User: The target is a carrier domain-containing protein from Actinomycetes: MSGIPDHRDEVLQQLTEYIRREIIREADAGGAVELTPDSPLLEWGILNSLNTVRLLAFLRDEWSAVVPPVHITGRHFRDLNSITDLVLSLPRS

The starting antibody Fv, each chain numbered sequentially, is: VH: QVQLQESGGDLVKPGGSLRLSCAASGFTFDDDFMNWVRQAPGKGLEWLSSISSDSLLINYADSVKGRFTISRDNAKNSLYLQMNSLRAEDTAVYYCAREDPDVSFYGAMAYWGQGTLVTVSS VL: QSALTQPPSASGSPGQSVTISCTGTSSDFGRFNYVSWYQQHPGKAPKLMIYEVSKRPSGVPDRFSGSKSGNTASLTVSGLQAEDEADYFCSSLTSNLEWVFGGGTKLTVL

Folding the sequences together gives this model.
Amino acid sequence: MSGIPDHRDEVLQQLTEYIRREIIREADAGGAVELTPDSPLLEWGILNSLNTVRLLAFLRDEWSAVVPPVHITGRHFRDLNSITDLVLSLPRS
Amino acid sequence: QVQLQESGGDLVKPGGSLRLSCAASGFTFDDDFMNWVRQAPGKGLEWLSSISSDSLLINYADSVKGRFTISRDNAKNSLYLQMNSLRAEDTAVYYCAREDPDVSFYGAMAYWGQGTLVTVSS
Amino acid sequence: QSALTQPPSASGSPGQSVTISCTGTSSDFGRFNYVSWYQQHPGKAPKLMIYEVSKRPSGVPDRFSGSKSGNTASLTVSGLQAEDEADYFCSSLTSNLEWVFGGGTKLTVL
Repeated sequence: MSGIPDHRDEVLQQLTEYIRREIIREADAGGAVELTPDSPLLEWGILNSLNTVRLLAFLRDEWSAVVPPVHITGRHFRDLNSITDLVLSLPRS
Repeated sequence: QVQLQESGGDLVKPGGSLRLSCAASGFTFDDDFMNWVRQAPGKGLEWLSSISSDSLLINYADSVKGRFTISRDNAKNSLYLQMNSLRAEDTAVYYCAREDPDVSFYGAMAYWGQGTLVTVSS
Repeated sequence: QSALTQPPSASGSPGQSVTISCTGTSSDFGRFNYVSWYQQHPGKAPKLMIYEVSKRPSGVPDRFSGSKSGNTASLTVSGLQAEDEADYFCSSLTSNLEWVFGGGTKLTVL
């Protein structure tokens, strides 16, 4: 049971790795998608209603970070920077 | 200032379909979490379904899963509930309700419409 | 799948205090601070009275207060007034991000 990492760059890095591995599934796609912290995940179809549930479960299970549903918005989930900022805004412990 | 208005309630026969609408005004319809809640005559409140601002999270109560579909059109400031395979026990006043993160960080239904009556009988 | 249990009725005289209980059966209810209370007058939409266990929205008088201990939340209405006569519903958010409501309590002002 670990909490949210203290540093923004670590949170961003781990979220990026999760997105590449579990959502995009780069190994299954035969190559890397060019992904930056500002890449528009919703507009590109990388995040959608089907796989956002999996991301929420990752946050809960790995970081004990429960995102209140009222914060599950397009603005917060638009890109990796926005998701990182949301995670850092959640109460610790 | 925040206003929600349901419409589309009607008398319908069992097995029929109905689409409810909820028109929203007085706030930005893209930063909220919307809910449908019903109340059978003389009974309590029953949560039915929720939808996040960009439809990233959609939940249903077991009682309506597979029969009801929630959706929203943010450009029209509208929330919808498509109700199929209606049963007598679906007879109720149907409310839309809005959660506002500025009111409650963890969510609470801070704003409610006045409700629309759905009657399912032969 | 958790149910929230409320007494079906409560009563008090003007100026008294009345406490309405709401008991959950899931660990989410006891662990998370998502308890809300709604007041509903006949023929009207519900109104949010308490959120996050004990907080009041703007415009709700401070004679309405909330608390929680273990799996039981409580709404206390002090200085009871005639307009407090209404149905009161508790609500909680489950870990599956679903709302549940209690069965409601009819508060009568004698």

Expert: All structures and mutation effects here are inferred from computed predictions, not measured.

User: What do heavy Asp31→Trp and Glu99→Trp do?

Expert: Predicted affinity decreases sharply. Heavy Asp31 grazes target Thr73 and Arg75, and heavy Glu99 rests against target Val70. The variant has no reliable placement, perhaps because two bulky rings crowd this surface. The start remains the working design.

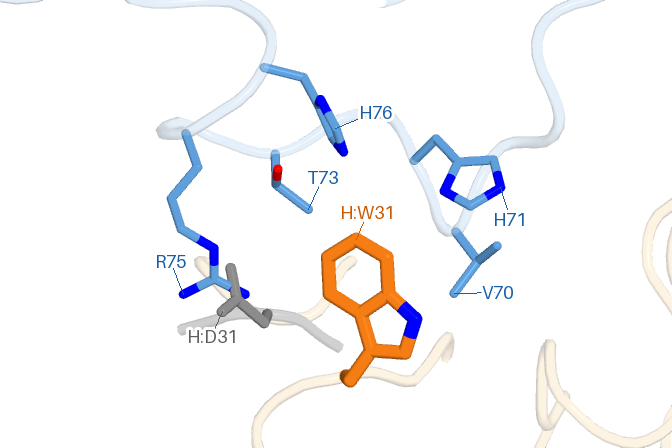
Heavy Asp31→Trp near target Thr73 and Arg75, with the old side chain gray, the new orange and target residues blue. The close-ups each come from a single predicted structure, whose polar contacts are dashed; only those that persist from model to model count as bonds in the text.

User: And heavy Phe33→Trp, Asp100→Trp and Pro101→Ile?

Expert: A large predicted loss. All three original residues meet target Val70, Asp100 only faintly, and heavy Phe33 also covers target Pro69. No dependable complex emerges, suggesting too little room for three enlargements together.

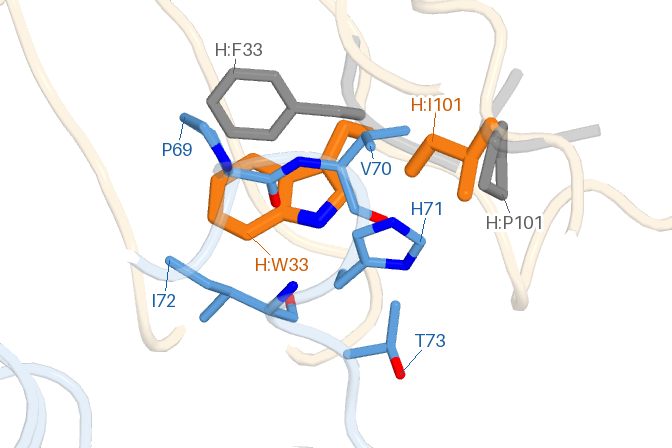
Heavy Phe33→Trp and Pro101→Ile, overlaid on the earlier pose by target Pro69 and Val70.

User: What about heavy Phe105→Leu and Ala108→Leu?

Expert: Predicted affinity falls steeply. Heavy Phe105 lies against target Pro68, His71 and Pro91, its backbone hydrogen-bonding to that histidine, while heavy Ala108 has no consistent contact. The variant's position is uncertain, and either mutation could be responsible.

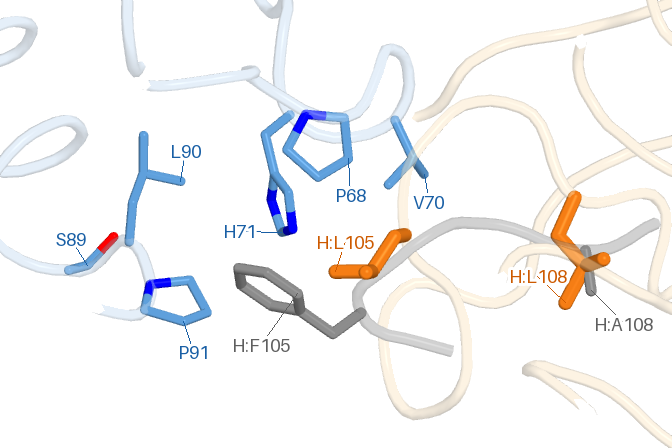
Heavy Phe105→Leu and Ala108→Leu on the earlier pose, with target Pro68, His71 and Pro91.

User: How do heavy Tyr106→Met and light Phe32→Tyr fare?

Expert: They bring a predicted gain, and this becomes the working design. Heavy Met106 keeps tyrosine's contact with target Pro68 and adds Pro91, plausibly because a flexible, nonpolar chain can fit against both rings. Light Tyr32 stays on target Val66. Elsewhere, heavy Leu56 reaches target Thr73 and light Ser95 meets target Arg60. Neither mutation can take sole credit.

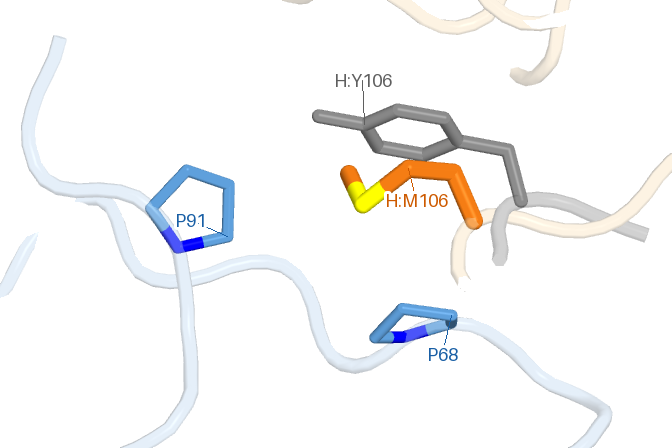
Heavy Tyr106→Met beside target Pro68 and Pro91.

User: Heavy Asp31→Glu with light Ser95→Asp?

Expert: Predicted affinity decreases greatly. In the working design, heavy Asp31 forms a salt bridge with target Arg75, and light Ser95 touches target Arg60. Glutamate's extra length might upset that bridge, but without a trustworthy pose the cause stays open.

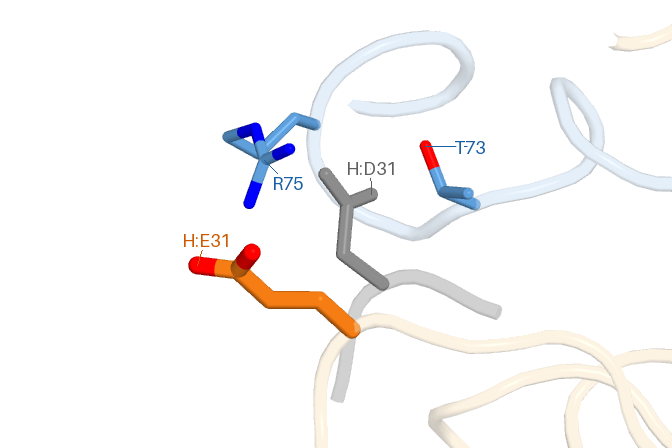
Heavy Asp31→Glu on the earlier pose, near target Thr73 and Arg75.

User: What follows from heavy Leu56→Val and light Asn96→Thr?

Expert: A large predicted loss, with no settled pose. Heavy Leu56 contacts target Leu42 and Thr73, and light Asn96 hydrogen-bonds to target Arg60. Both replacements are shorter and branch nearer the backbone, so they may not reach these partners.

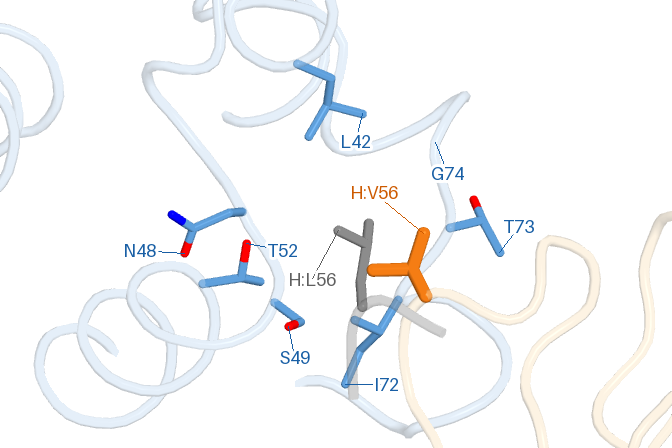
Heavy Leu56→Val among target Leu42, Ile72 and Thr73.

User: And heavy Asp31→Trp with light Tyr34→Val?

Expert: Predicted affinity drops sharply. Tryptophan cannot keep the salt bridge to target Arg75, and valine lacks the reach and hydroxyl of light Tyr34, which touches target Val66 and hydrogen-bonds to its backbone. Either could explain why the variant cannot be placed reliably.

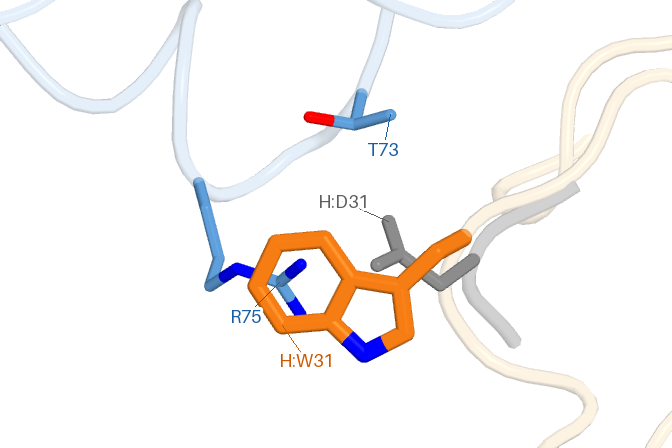
Heavy Asp31→Trp overlaid on the earlier pose, by target Thr73 and Arg75.

User: What about heavy Leu57→Glu and light Ser95→Tyr?

Expert: The predicted loss is large, and the pose unresolved. Heavy Leu57 sits against target Ile72, a nonpolar neighbour that probably suits a charge poorly. Tyrosine might also crowd target Arg60, where light Ser95 fits.

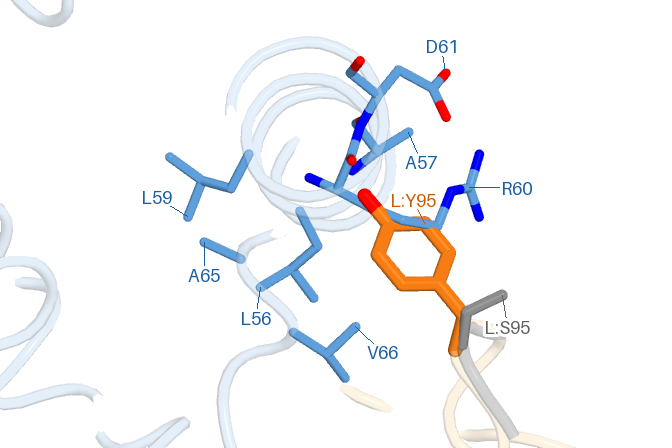
Light Ser95→Tyr on the earlier pose, near target Arg60 and Val66.

User: Heavy Phe105→Tyr with light Arg31→Ser?

Expert: Predicted affinity decreases steeply. Heavy Phe105 contacts target His71 and Pro91, while light Arg31 only brushes target Met1 and Ser64. The variant has no convincing pose, and these contacts do not readily explain so large an effect.

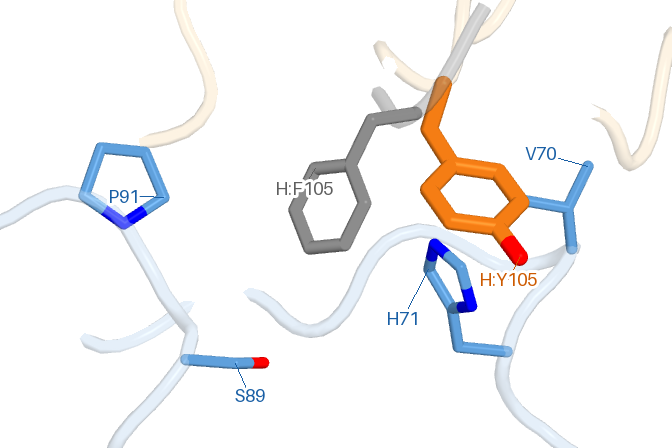
Heavy Phe105→Tyr on the earlier pose, beside target His71 and Pro91.

User: How about heavy Gly107→Leu with light Leu93→Thr and Thr94→Arg?

Expert: A large predicted loss. Heavy Gly107 skims target Val70, light Leu93 rests on target Pro69, and light Thr94 has no stable partner. Added bulk or reduced nonpolar contact might be the cause, but the new arrangement is too uncertain to tell.

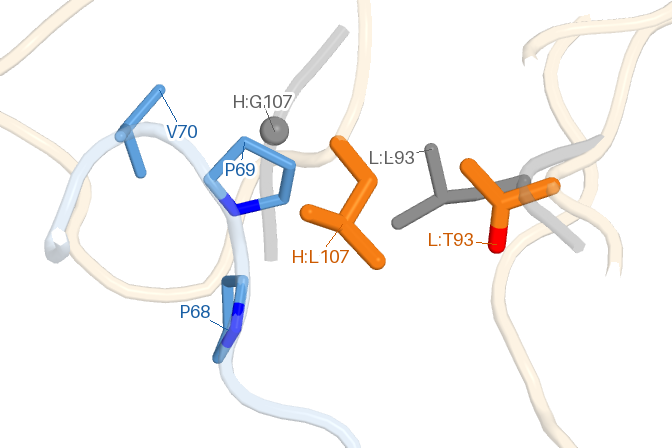
Heavy Gly107→Leu and light Leu93→Thr on the earlier pose, along target Pro68, Pro69 and Val70.

User: What do heavy Phe33→Ala, Leu57→Tyr and Phe105→Glu do?

Expert: Predicted affinity increases, and all three join the working design. Where heavy Leu57 meets only target Ile72, tyrosine also covers target Val53, Leu56 and Pro69, a nonpolar patch that plausibly suits a broad ring. Heavy Ala33 still touches target Pro69 and Val70. Heavy Glu105 gives up the packing against target His71 and Pro91 but keeps its backbone hydrogen bond. Heavy Leu56 gains target Thr52 and Ile72, while the heavy Asp31 salt bridge disappears. The mutations' contributions cannot be separated.

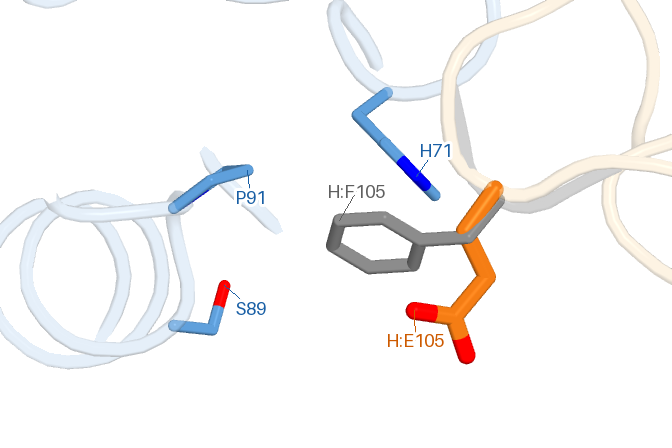
Heavy Phe105→Glu near target His71, Ser89 and Pro91.

User: And heavy Gly107→Glu with light Leu97→Phe?

Expert: Predicted affinity decreases. Both original residues make only glancing contacts, whereas heavy Glu107 meets target Pro68 and hydrogen-bonds to His71, and light Phe97 lies against target Leu56, Arg60 and Val66. However, heavy Tyr57, Glu105 and Met106 lose their holds on target Pro69, His71 and Pro91, respectively, which may outweigh the additions.

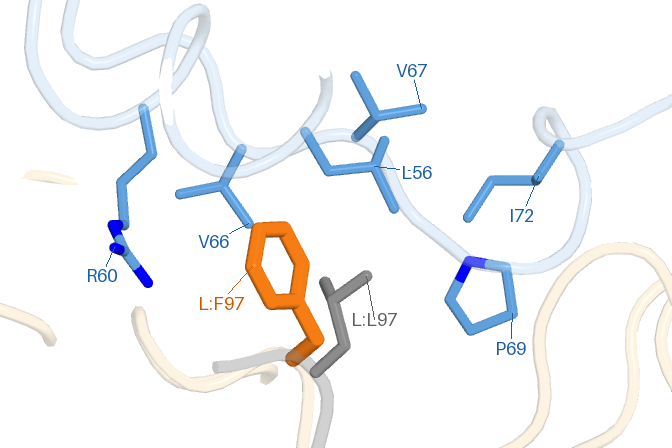
Light Leu97→Phe beside target Leu56, Arg60 and Val66.

User: What about heavy Leu56→Phe and Tyr57→Asn with light Arg31→Pro?

Expert: The result is a predicted loss. Heavy Phe56 keeps target Thr52, Ile72 and Phe77 and adds neighbours including Leu42. Light Pro31 meets target Arg60 and Val66, where arginine only grazes Ser64. But heavy Asn57 retains just target Ile72 from tyrosine's patch, and the binder shifts. Heavy Ala33 leaves target Pro69 and Val70, and heavy Ser52 loses its hydrogen bond to target Ile72, likely costing more than is gained.

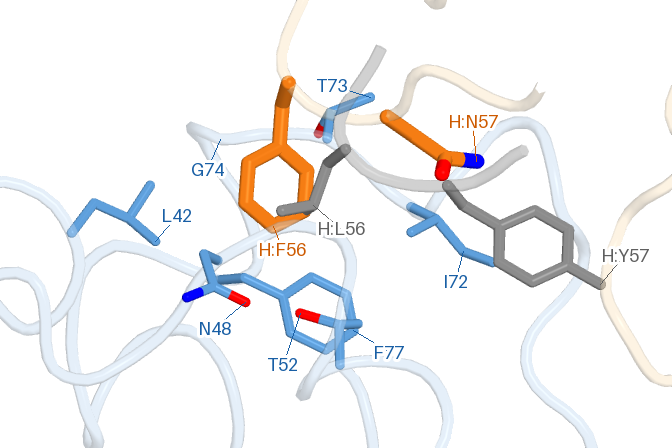
Heavy Leu56→Phe and Tyr57→Asn among target Leu42, Thr52, Ile72 and Phe77.

User: Heavy Tyr57→Arg with light Asn96→Glu?

Expert: Predicted affinity falls sharply, leaving no credible pose. Arginine brings charge to the nonpolar patch under heavy Tyr57, probably a poor match. Glutamate could in principle pair with target Arg60, but may not reproduce the hydrogen bond from light Asn96.

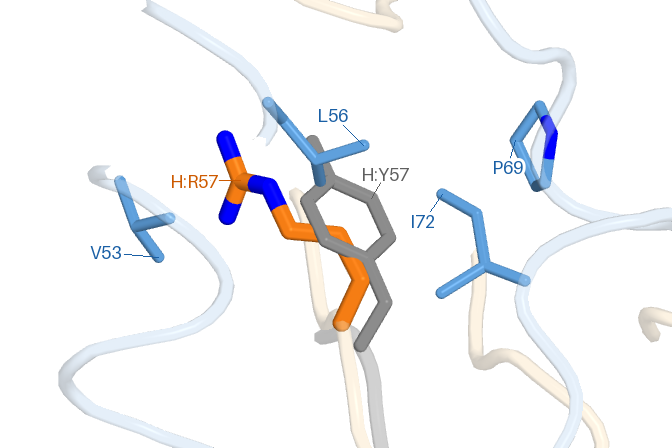
Heavy Tyr57→Arg near target Val53, Leu56, Pro69 and Ile72.

User: How do heavy Ser53→Ile and light Asn96→Pro fare?

Expert: They give a large predicted loss and no reliable placement. Heavy Ser53 lightly touches target Ile72 and Thr73, where isoleucine may not fit. Proline removes the amide that bonds to target Arg60 and could distort the light-chain loop.

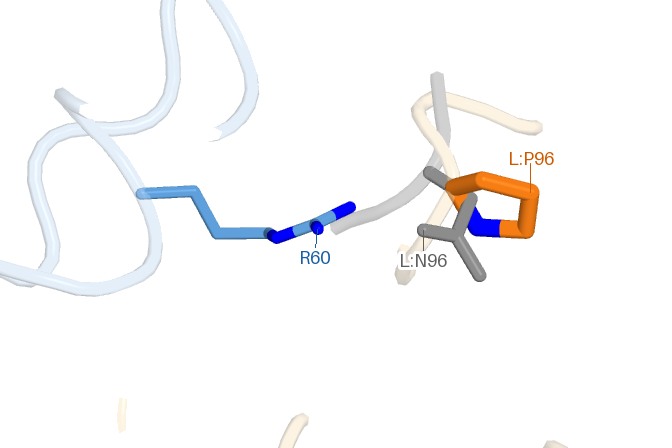
Light Asn96→Pro beside target Arg60.

User: And heavy Glu99→Asp with light Ser95→Asp?

Expert: Predicted affinity increases, so both enter the working design. Heavy Asp99 stays on target Val70, while light position 95 moves from target Arg60 to Val66. Light Arg31 and Tyr32 gain hydrogen bonds to the backbone of target Ser64 and Val66, respectively, as light Tyr34 releases target Val66 and light Leu93 leaves target Pro69. This rearrangement may underlie the gain. Light Ser95→Asp also appears in the losing variant with heavy Asp31→Glu, so the accompanying residues seem to matter.

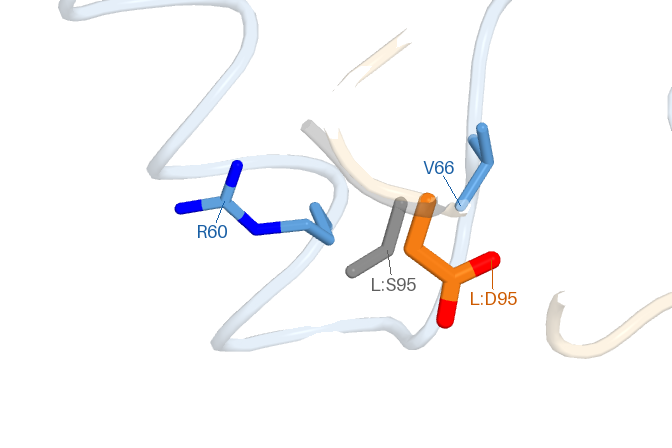
Light Ser95→Asp with target Arg60 and Val66.

User: What about heavy Asp54→Glu and Tyr57→Phe with light Tyr32→Asn?

Expert: Predicted affinity is essentially unchanged, and the working design stays. Heavy Glu54 and light Asn32 keep the hydrogen bonds to target Gly74 and Val66 but shed packing, and light Arg31 loses its bond to target Ser64. Heavy Phe57 holds target Leu56 and Ile72, trading Val53 for Pro69, which suggests the ring matters more than its hydroxyl.

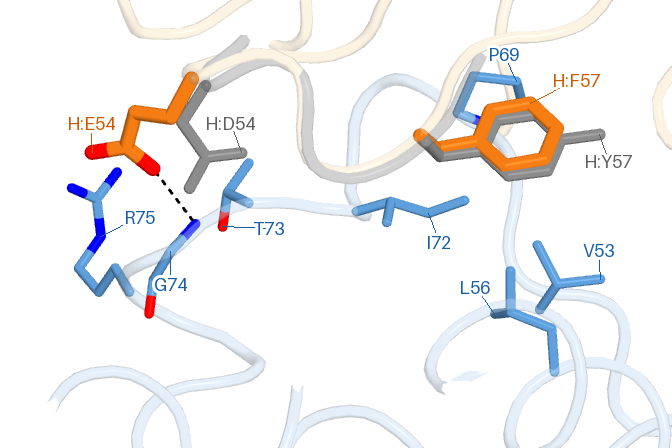
Heavy Tyr57→Phe and Asp54→Glu near target Leu56, Pro69, Ile72 and Gly74.

User: Heavy Asp54→Ser with light Arg31→Asp?

Expert: A large predicted loss. Heavy Ser54 loses aspartate's hydrogen bond to target Gly74 and merely brushes that loop, while light Asp31 loses arginine's hold on target Ser64. Heavy Leu56 also leaves target Thr52, Ile72 and Phe77. New contacts from light Tyr32 and Leu93 apparently cannot compensate.

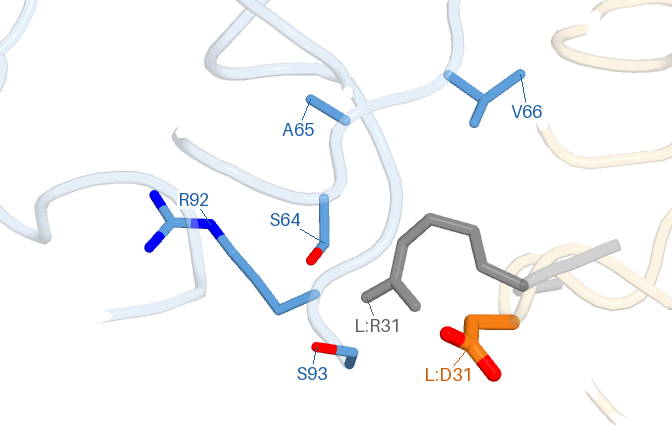
Light Arg31→Asp near target Ser64, Ala65 and Val66.

User: Which design is best overall, and what does this target want?

Expert: The working design carrying heavy Phe33→Ala, Leu57→Tyr, Glu99→Asp, Phe105→Glu and Tyr106→Met, plus light Phe32→Tyr and Ser95→Asp, has a confidently modelled interface and far higher predicted affinity than the start: VH: QVQLQESGGDLVKPGGSLRLSCAASGFTFDDDAMNWVRQAPGKGLEWLSSISSDSLYINYADSVKGRFTISRDNAKNSLYLQMNSLRAEDTAVYYCARDDPDVSEMGAMAYWGQGTLVTVSS VL: QSALTQPPSASGSPGQSVTISCTGTSSDFGRYNYVSWYQQHPGKAPKLMIYEVSKRPSGVPDRFSGSKSGNTASLTVSGLQAEDEADYFCSSLTDNLEWVFGGGTKLTVL

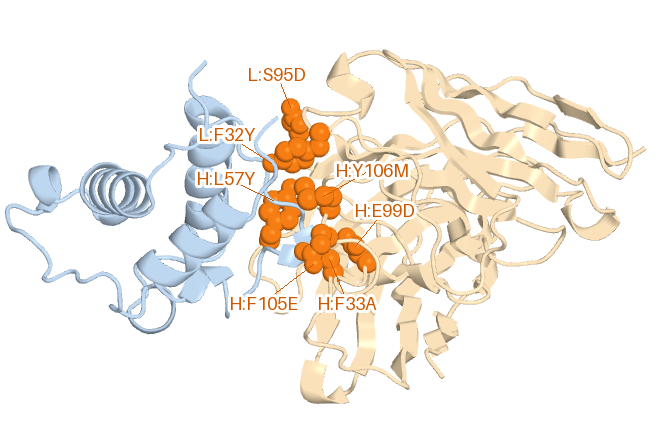
The whole final complex, with the target pale blue, the binder pale orange and side chains differing from the start as orange spheres.

The predictions favor nonpolar cover: an aromatic ring at heavy 57 over target Leu56 and Ile72, leucine at heavy 56 against target Leu42 and Phe77, and methionine at heavy 106 against target Pro68 and Pro91. Compact heavy Ala33, Asp99 and Pro101 surround target Val70.

They also favor polar side chains that reach the target's backbone, from heavy 52 and 54 to target Ile72 and Gly74, and from light 31 and 32 to target Ser64 and Val66. Light Asn96 bonds to target Arg60, the backbone of heavy 105 to target His71, and heavy Asp31 again pairs with target Arg75.

Because every variant combines mutations, these preferences are inferences. The predictions argue against bulk around target Val70, charged or small polar residues at heavy 57, replacing heavy Asp31 or light Asn96, and adding contacts at the expense of existing backbone hydrogen bonds.